Student: The target is a bacterial cytidine deaminase, with this sequence: MKSINGKSLIRHALSAMKQAYAPYSRFRVGAAVLTGDGTVFTGCNVENASYGLTTCAERVAIQTAVAHGCRTIQAIAVVAPGNSPPTPCGACRQVLAEFATPETPVFMASARRPRVISMSTLGNLFPLQFDLPTTRKE

The starting minibinder is: QSERERRFQERAFENAARAVRRYLRRNGIDPDFSIHLQPQEGGLVPARVFREEGDGFRLLVAFRFRARPDATLDTLEIRRF

Backbone model:
Amino acid sequence: MKSINGKSLIRHALSAMKQAYAPYSRFRVGAAVLTGDGTVFTGCNVENASYGLTTCAERVAIQTAVAHGCRTIQAIAVVAPGNSPPTPCGACRQVLAEFATPETPVFMASARRPRVISMSTLGNLFPLQFDLPTTRKE
Amino acid sequence: QSERERRFQERAFENAARAVRRYLRRNGIDPDFSIHLQPQEGGLVPARVFREEGDGFRLLVAFRFRARPDATLDTLEIRRF
């Protein structure tokens, strides 16, 4: 029986975390997305001295996939070095929602214990009420 | 979310992960597995343990935990596969 391999996607995110540019926070994040054609794209956070210009790992991974012609995201993984698995940041929720569904699995792990994976769905992490650019939902 | 709710979720996750690891050790389920926890509202924490095999994986054990308000756990179900 086959399903989406969260452990493998977490390993890709761990590798991407090594490339993070985080001189201001010293907090590196890695992400990986599985696209509809089975390809994996990765990303890491790229900070900027101006906070509004910092790009999170999830956004880098998704935008890389789109730049390569892949617009369907079937799963995402996020890793960071904290004591607990990270959650995708609020700024990324609308970017994630653009290319995925509420049922899209989200795998999260601490780099300290990568085999202990927190799993949720996009809909559970970011309730459907968020985010319409012109209307309030919450 | 409130800091109190965040702390609760973190404690519930850690307690569930610890409980799963303890079960695996006691039952000789080692090595080469991953533990997937899926915390939900109401303190429900389903957990599944997988072994990777080739480019897929096999479900070994499933748990259902419920975290009390102090994040201690009730084990509702354990199922072997």

Tutor: All the structures and binding effects here are computed predictions, not laboratory measurements.

Student: What happens when the binder carries A17I and F33D?

Tutor: This mutant underperforms the start in silico. It enlarges a side chain in the first helix and swaps a ring for an acid in the first strand. Neither design has a reliable placement on the target, so contacts cannot say why.

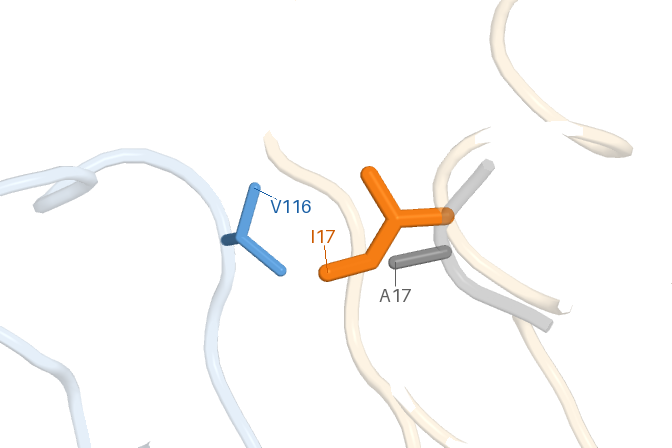
A17I near target V116, with the old side chain gray, the new one orange and the target's residues blue. Each close-up shows one of several predicted models, with close polar atoms joined by dashes; the description keeps to bonds found in a majority of the models.

Student: And E14R with E52Q?

Tutor: They are predicted to weaken binding. Reversing a helix charge and neutralizing an acid in the second strand makes the binder more positive, but it still finds no definite position.

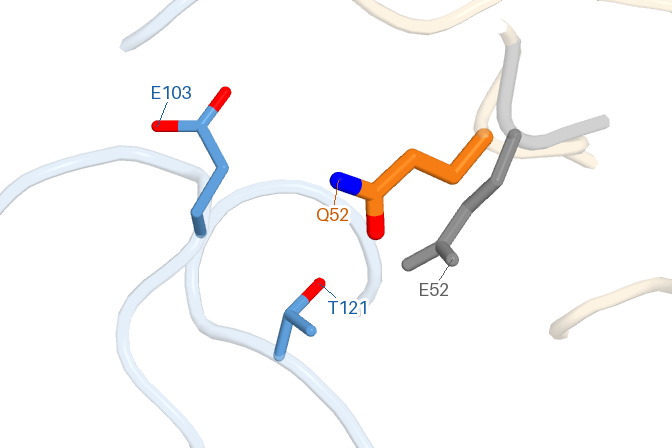
E52Q with target E103 and T121, the old binder overlaid on the new pose.

Student: What about L37N and F57H?

Tutor: That pair comes out behind in the prediction. Hydrophobic residues in the first and third strands turn more polar, with no trustworthy interface to interpret.

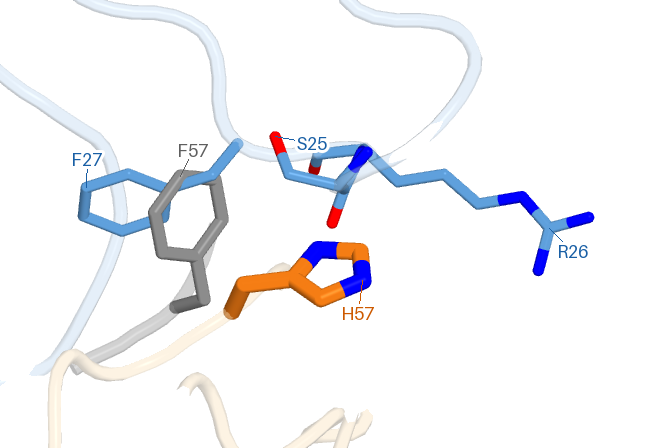
F57H with target S25, R26 and F27, the old binder overlaid on the new pose.

Student: How do E10L and E52D fare?

Tutor: They underperform the start in silico. One helix acid becomes hydrophobic and one strand acid shortens, while the docking stays uncertain.

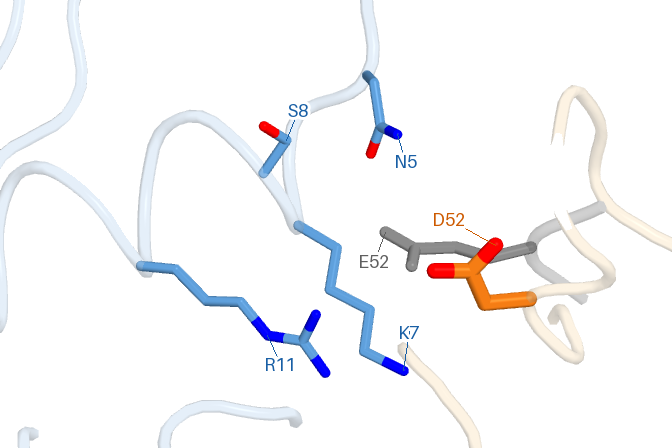
E52D beside target N5, K7, S8 and R11.

Student: Suppose E52D comes with G56S instead.

Tutor: The prediction is about level with the start. The charge is preserved and a flexible glycine in the third strand gains a small side chain, without settling where the binder sits.

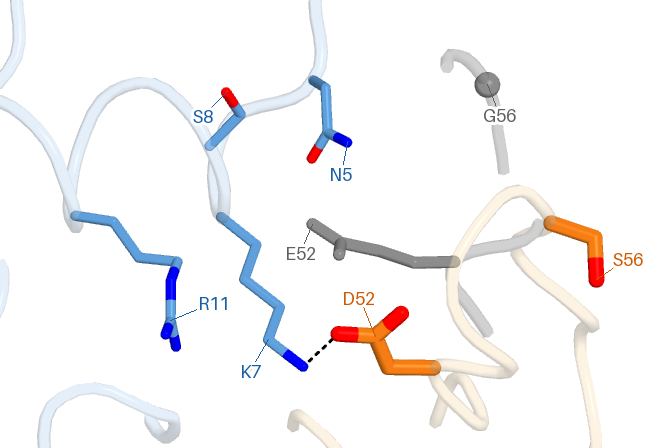
E52D and G56S near target N5, K7, S8 and R11.

Student: What do E10N and F33L do?

Tutor: Predicted binding weakens. The helix loses a charge and position 33 loses its ring while staying hydrophobic, but the placement is too doubtful to supply a cause.

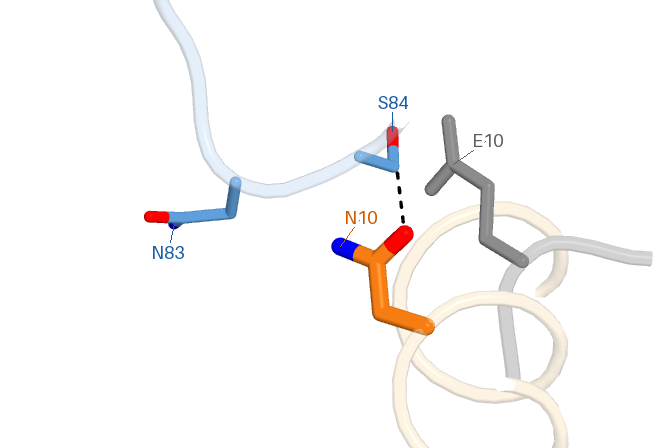
E10N beside target N83 and S84.

Student: And F13M with A17H?

Tutor: This mutant falls behind in the prediction, so the start remains the running best. The helix trades a ring for a flexible chain and a methyl for a polar ring, again with no dependable contacts.

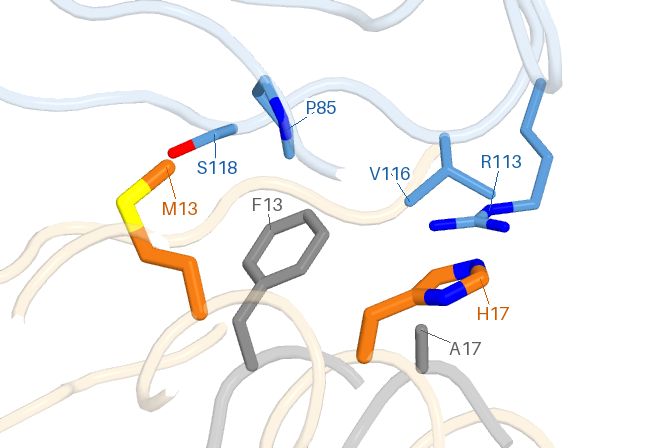
F13M and A17H among target P85, R113, V116 and S118.

Student: What comes of H36I and Q40N?

Tutor: They outperform the start by a wide margin in silico, and this mutant becomes the running best. The binder now docks in a defined way: I36, in its first strand, makes backbone hydrogen bonds with target I117 and M119, as neighboring strands do in a sheet. Binder N40, in a loop, has no lasting target contact. Isoleucine favors an extended backbone and may encourage the pairing, although the two mutations are not separated here.

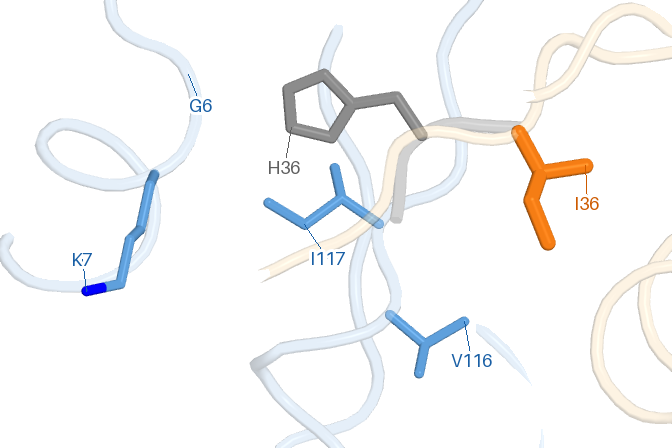
H36I with target G6, K7, V116 and I117.

Student: On that background, what about P31Y and F57D?

Tutor: They are predicted to weaken binding greatly. Binder loop residue P31 has a backbone hydrogen bond to target R115, whereas Y31 holds no steady contact. Binder F57 rests against target N5, and D57 instead hydrogen-bonds to it and forms a salt bridge with target K7. But the binder shifts: its I35 gains backbone pairing, while its D32 lets go of target R115 and its F33 leaves K7 and R115. The new bonds apparently do not repay those losses.

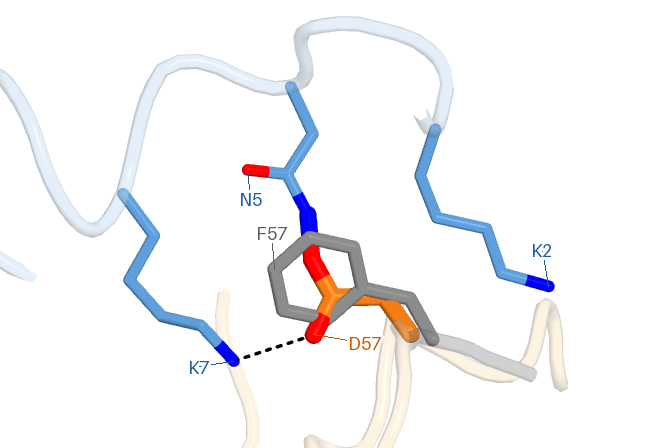
F57D near target K2, N5 and K7.

Student: How about F33M with L37N?

Tutor: That mutant comes out far behind in the prediction. In the running best, F33 lies against target K7 and R115, and L37 against target M119. With both first-strand residues replaced, the binder has no reliable placement. Lost packing is a plausible cause, but this pair cannot show which loss matters.

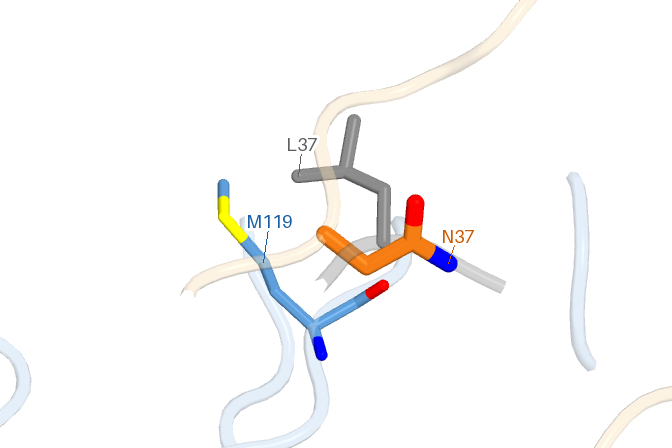
L37N beside target M119, the mutant overlaid on the earlier design's pose.

Student: And D32N with Q38G?

Tutor: It underperforms heavily in silico. Binder D32 has a backbone hydrogen bond to target R115, which N32 only grazes. Binder Q38, just past the strand, pairs with the backbone of target M119 and leans on S120, while G38 merely brushes M119. The binder shifts, with its I35 taking over pairing to target R115 from its S34, and its F33 losing its packing. Glycine's flexibility may help loosen the strand's alignment.

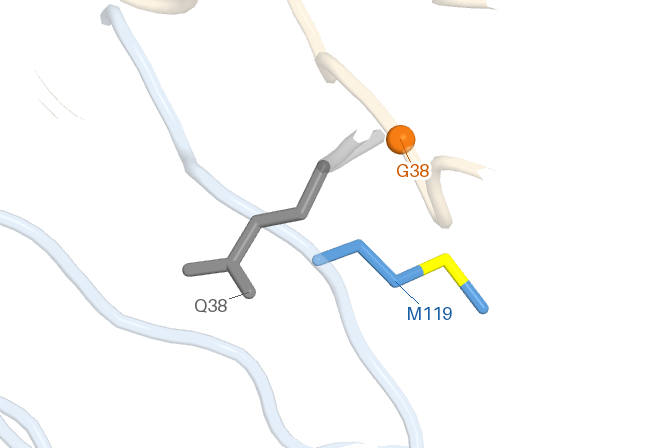
Q38G beside target M119, the old binder overlaid on the new pose.

Student: What do S34I and F57Q give?

Tutor: They are predicted to strengthen binding, and both join the running best. Binder I34 keeps serine's backbone bonds to target R115 and I117 and adds packing against V116. Binder F13 also gains contact with target I117, while binder Q57 retains little of the ring's contact with target N5. A branched, hydrophobic residue should suit a strand lying beside a valine, though either mutation could contribute.

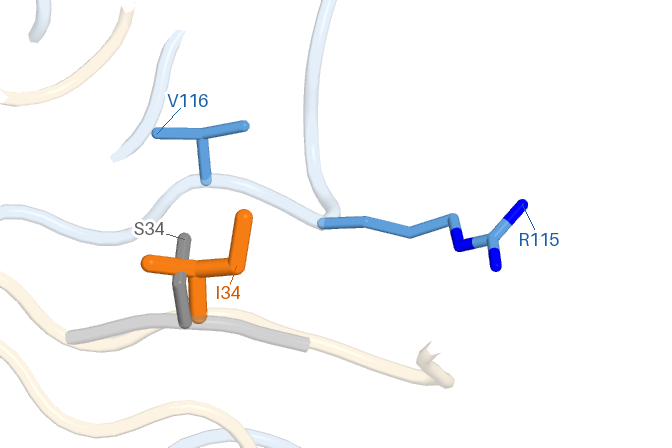
S34I next to target R115 and V116.

Student: What about A17F with F33D?

Tutor: The prediction puts them far behind the running best. Binder F17 presses on target V116, which alanine hardly reaches, and D33 forms a salt bridge with target K7 while still contacting R115. Yet despite new contacts at binder positions 38 to 40, the helix loses others: F13 leaves target V116 and I117, and E10 leaves target S84. The bulk at 17 may displace the helix, or a salt bridge may be a poor substitute for the ring at 33.

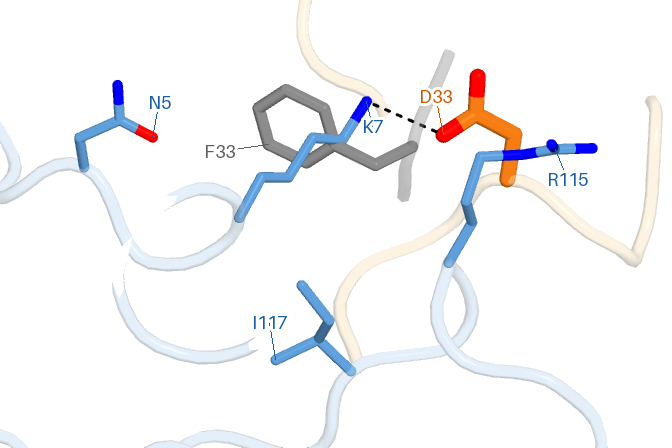
F33D among target N5, K7, R115 and I117.

Student: And Q1N with I34V?

Tutor: Predicted binding is essentially unchanged, so neither is kept. The binder's tip loses a faint contact with target R93. Its V34 preserves the backbone bonds but no longer packs against target V116, and its F13 leaves target I117. Binder R21 also stops sitting close to target R113, so reduced repulsion might offset the lost packing, or that packing may matter little.

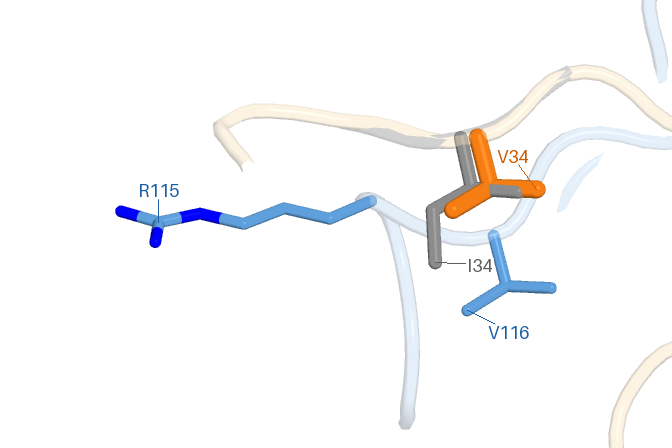
I34V next to target R115 and V116.

Student: How do R21E and L37N fare?

Tutor: They come out ahead in the prediction and are carried forward. In the helix, R21 puts a positive charge near target R113, whereas E21 removes that clash of charges and just skims target V116. Binder N37 gives up most of leucine's contact with target M119. Relief of repulsion seems the likelier benefit, although no new salt bridge appears and neither mutation is isolated.

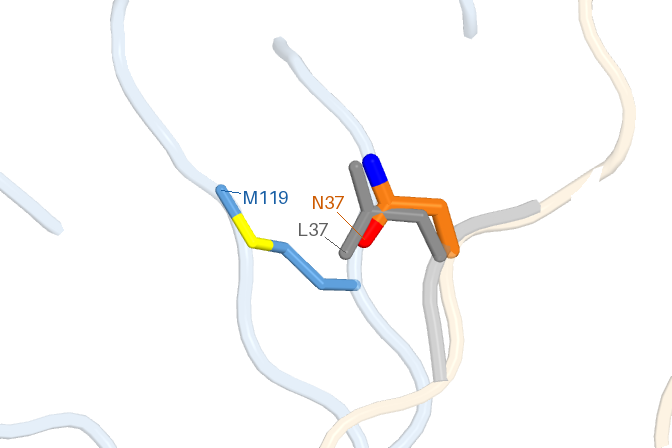
L37N beside target M119.

Student: What happens with F33R and Q38E?

Tutor: Binding is predicted to weaken sharply. Binder E38 keeps glutamine's backbone bond to target M119 and its contact with S120. Binder R33 still meets target K7 but contacts I117 in place of R115. Meanwhile, binder E52 loses its salt bridge to target R11, and F13 its contact with target I117. A positive side chain probably sits poorly near lysine and arginine, whose long chains can lie comfortably against an aromatic ring.

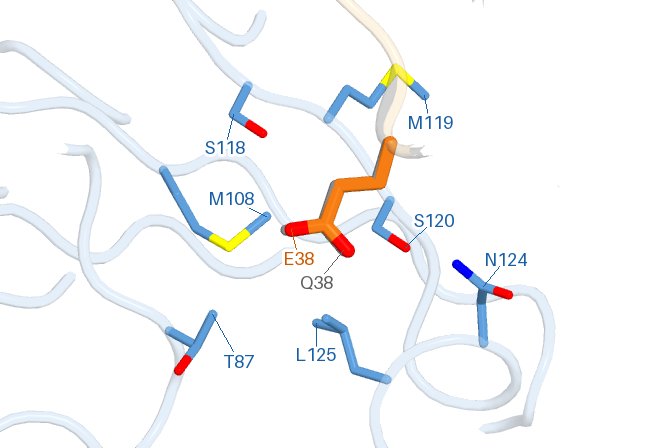
Q38E with nearby target residues, including S118, M119 and S120.

Student: And I36T with D55G?

Tutor: In silico, this mutant underperforms by a large margin. Binder T36 keeps the backbone bonds to target I117 and M119, and loop residue 55 loses only a glancing contact with target N5, so the contacts do not explain the drop. Threonine is branched like isoleucine but smaller and more polar, which may matter, as may a looser loop.

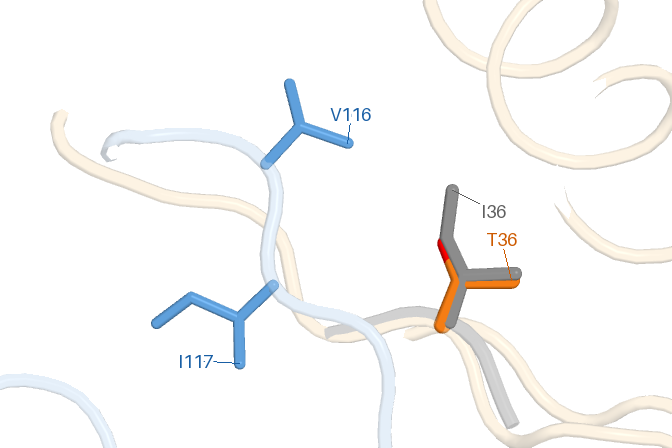
I36T near target V116 and I117.

Student: What about E10D and G56A?

Tutor: They roughly tie with the running best in the prediction and are not retained. Binder D10 stays against target S84 and adds a hydrogen bond to it. Binder position 56 loses a faint touch on target N5, while its neighbor Q57 gains contact there. An extra hydrogen bond need not help, perhaps because water already satisfies such groups.

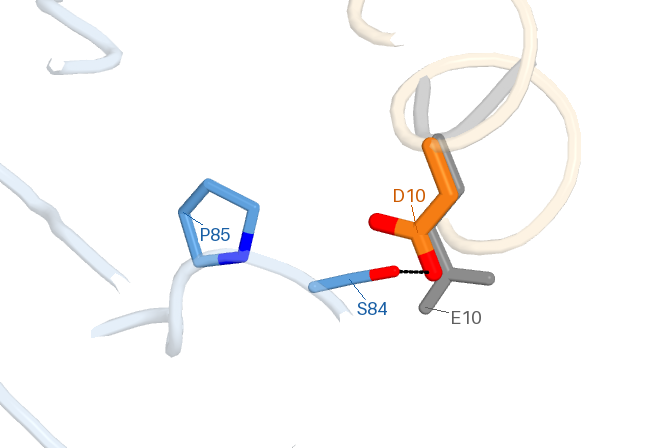
E10D beside target S84 and P85.

Student: And E10M with D55N?

Tutor: Predicted binding hardly moves, and the running best stands. Binder M10 lies against target S84 as glutamate does, suggesting that this contact needs no charge. Binder N55 loses the light touch on target N5, just as G55 does, hinting that the earlier drop owes more to I36T or to glycine's flexibility.

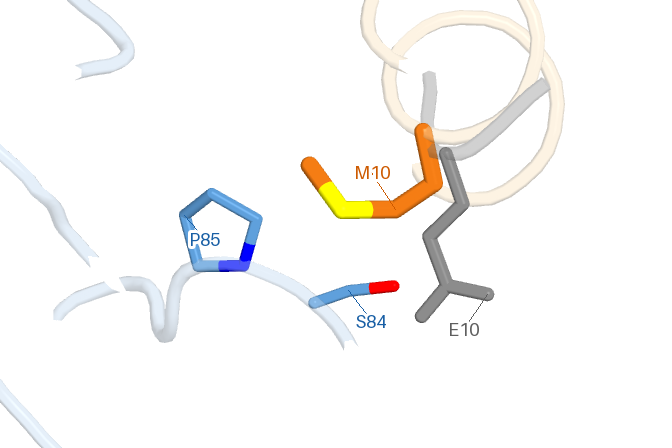
E10M beside target S84 and P85.

Student: Which design is best overall?

Tutor: The one carrying R21E, S34I, H36I, L37N, Q40N and F57Q, which far outperforms the start in silico and has a confidently modelled interface. Its sequence is: QSERERRFQERAFENAARAVERYLRRNGIDPDFIIINQPNEGGLVPARVFREEGDGQRLLVAFRFRARPDATLDTLEIRRF

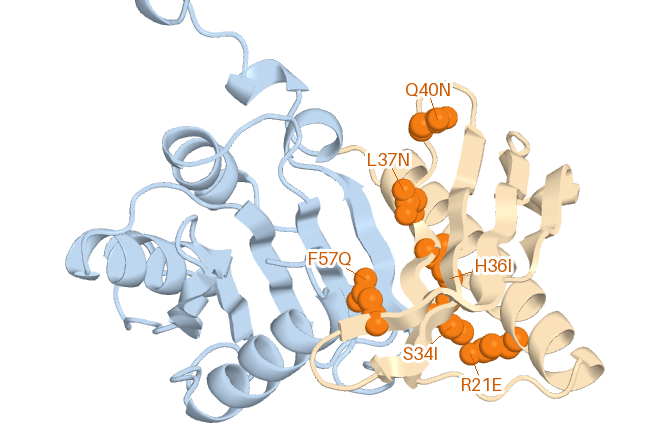
The final complex, with the target pale blue, the binder pale orange and side chains that differ from the start as orange spheres.

Student: So what does this target want from a binder?

Tutor: The predictions favor a strand that pairs with the target's backbone at R115, I117 and M119, through binder positions 34, 36 and 38. Since the mutations come in pairs, side-chain preferences are inferences. Branched hydrophobic residues appear to suit that strand: isoleucine at 36, and isoleucine or valine at 34. Alongside them, binder I35 packs against target M119, and Q38 against target S120. Phenylalanine is favored at 33, against target K7 and R115, as every mutant replacing it falls behind.

On the binder's helix, aromatic F13 covers target P85 and V116 through S118, while position 10 accepts acidic or hydrophobic side chains against target S84. Binder acids meet the target's positive charges, E14 pairing with R113 and E52 with R11.

The predictions argue against a charge at binder position 33, a positive residue near target R113, extra bulk at 17, a polar residue at 36 and glycine at 38. They also disfavor gaining a salt bridge at the expense of the strand's alignment or the helix's packing.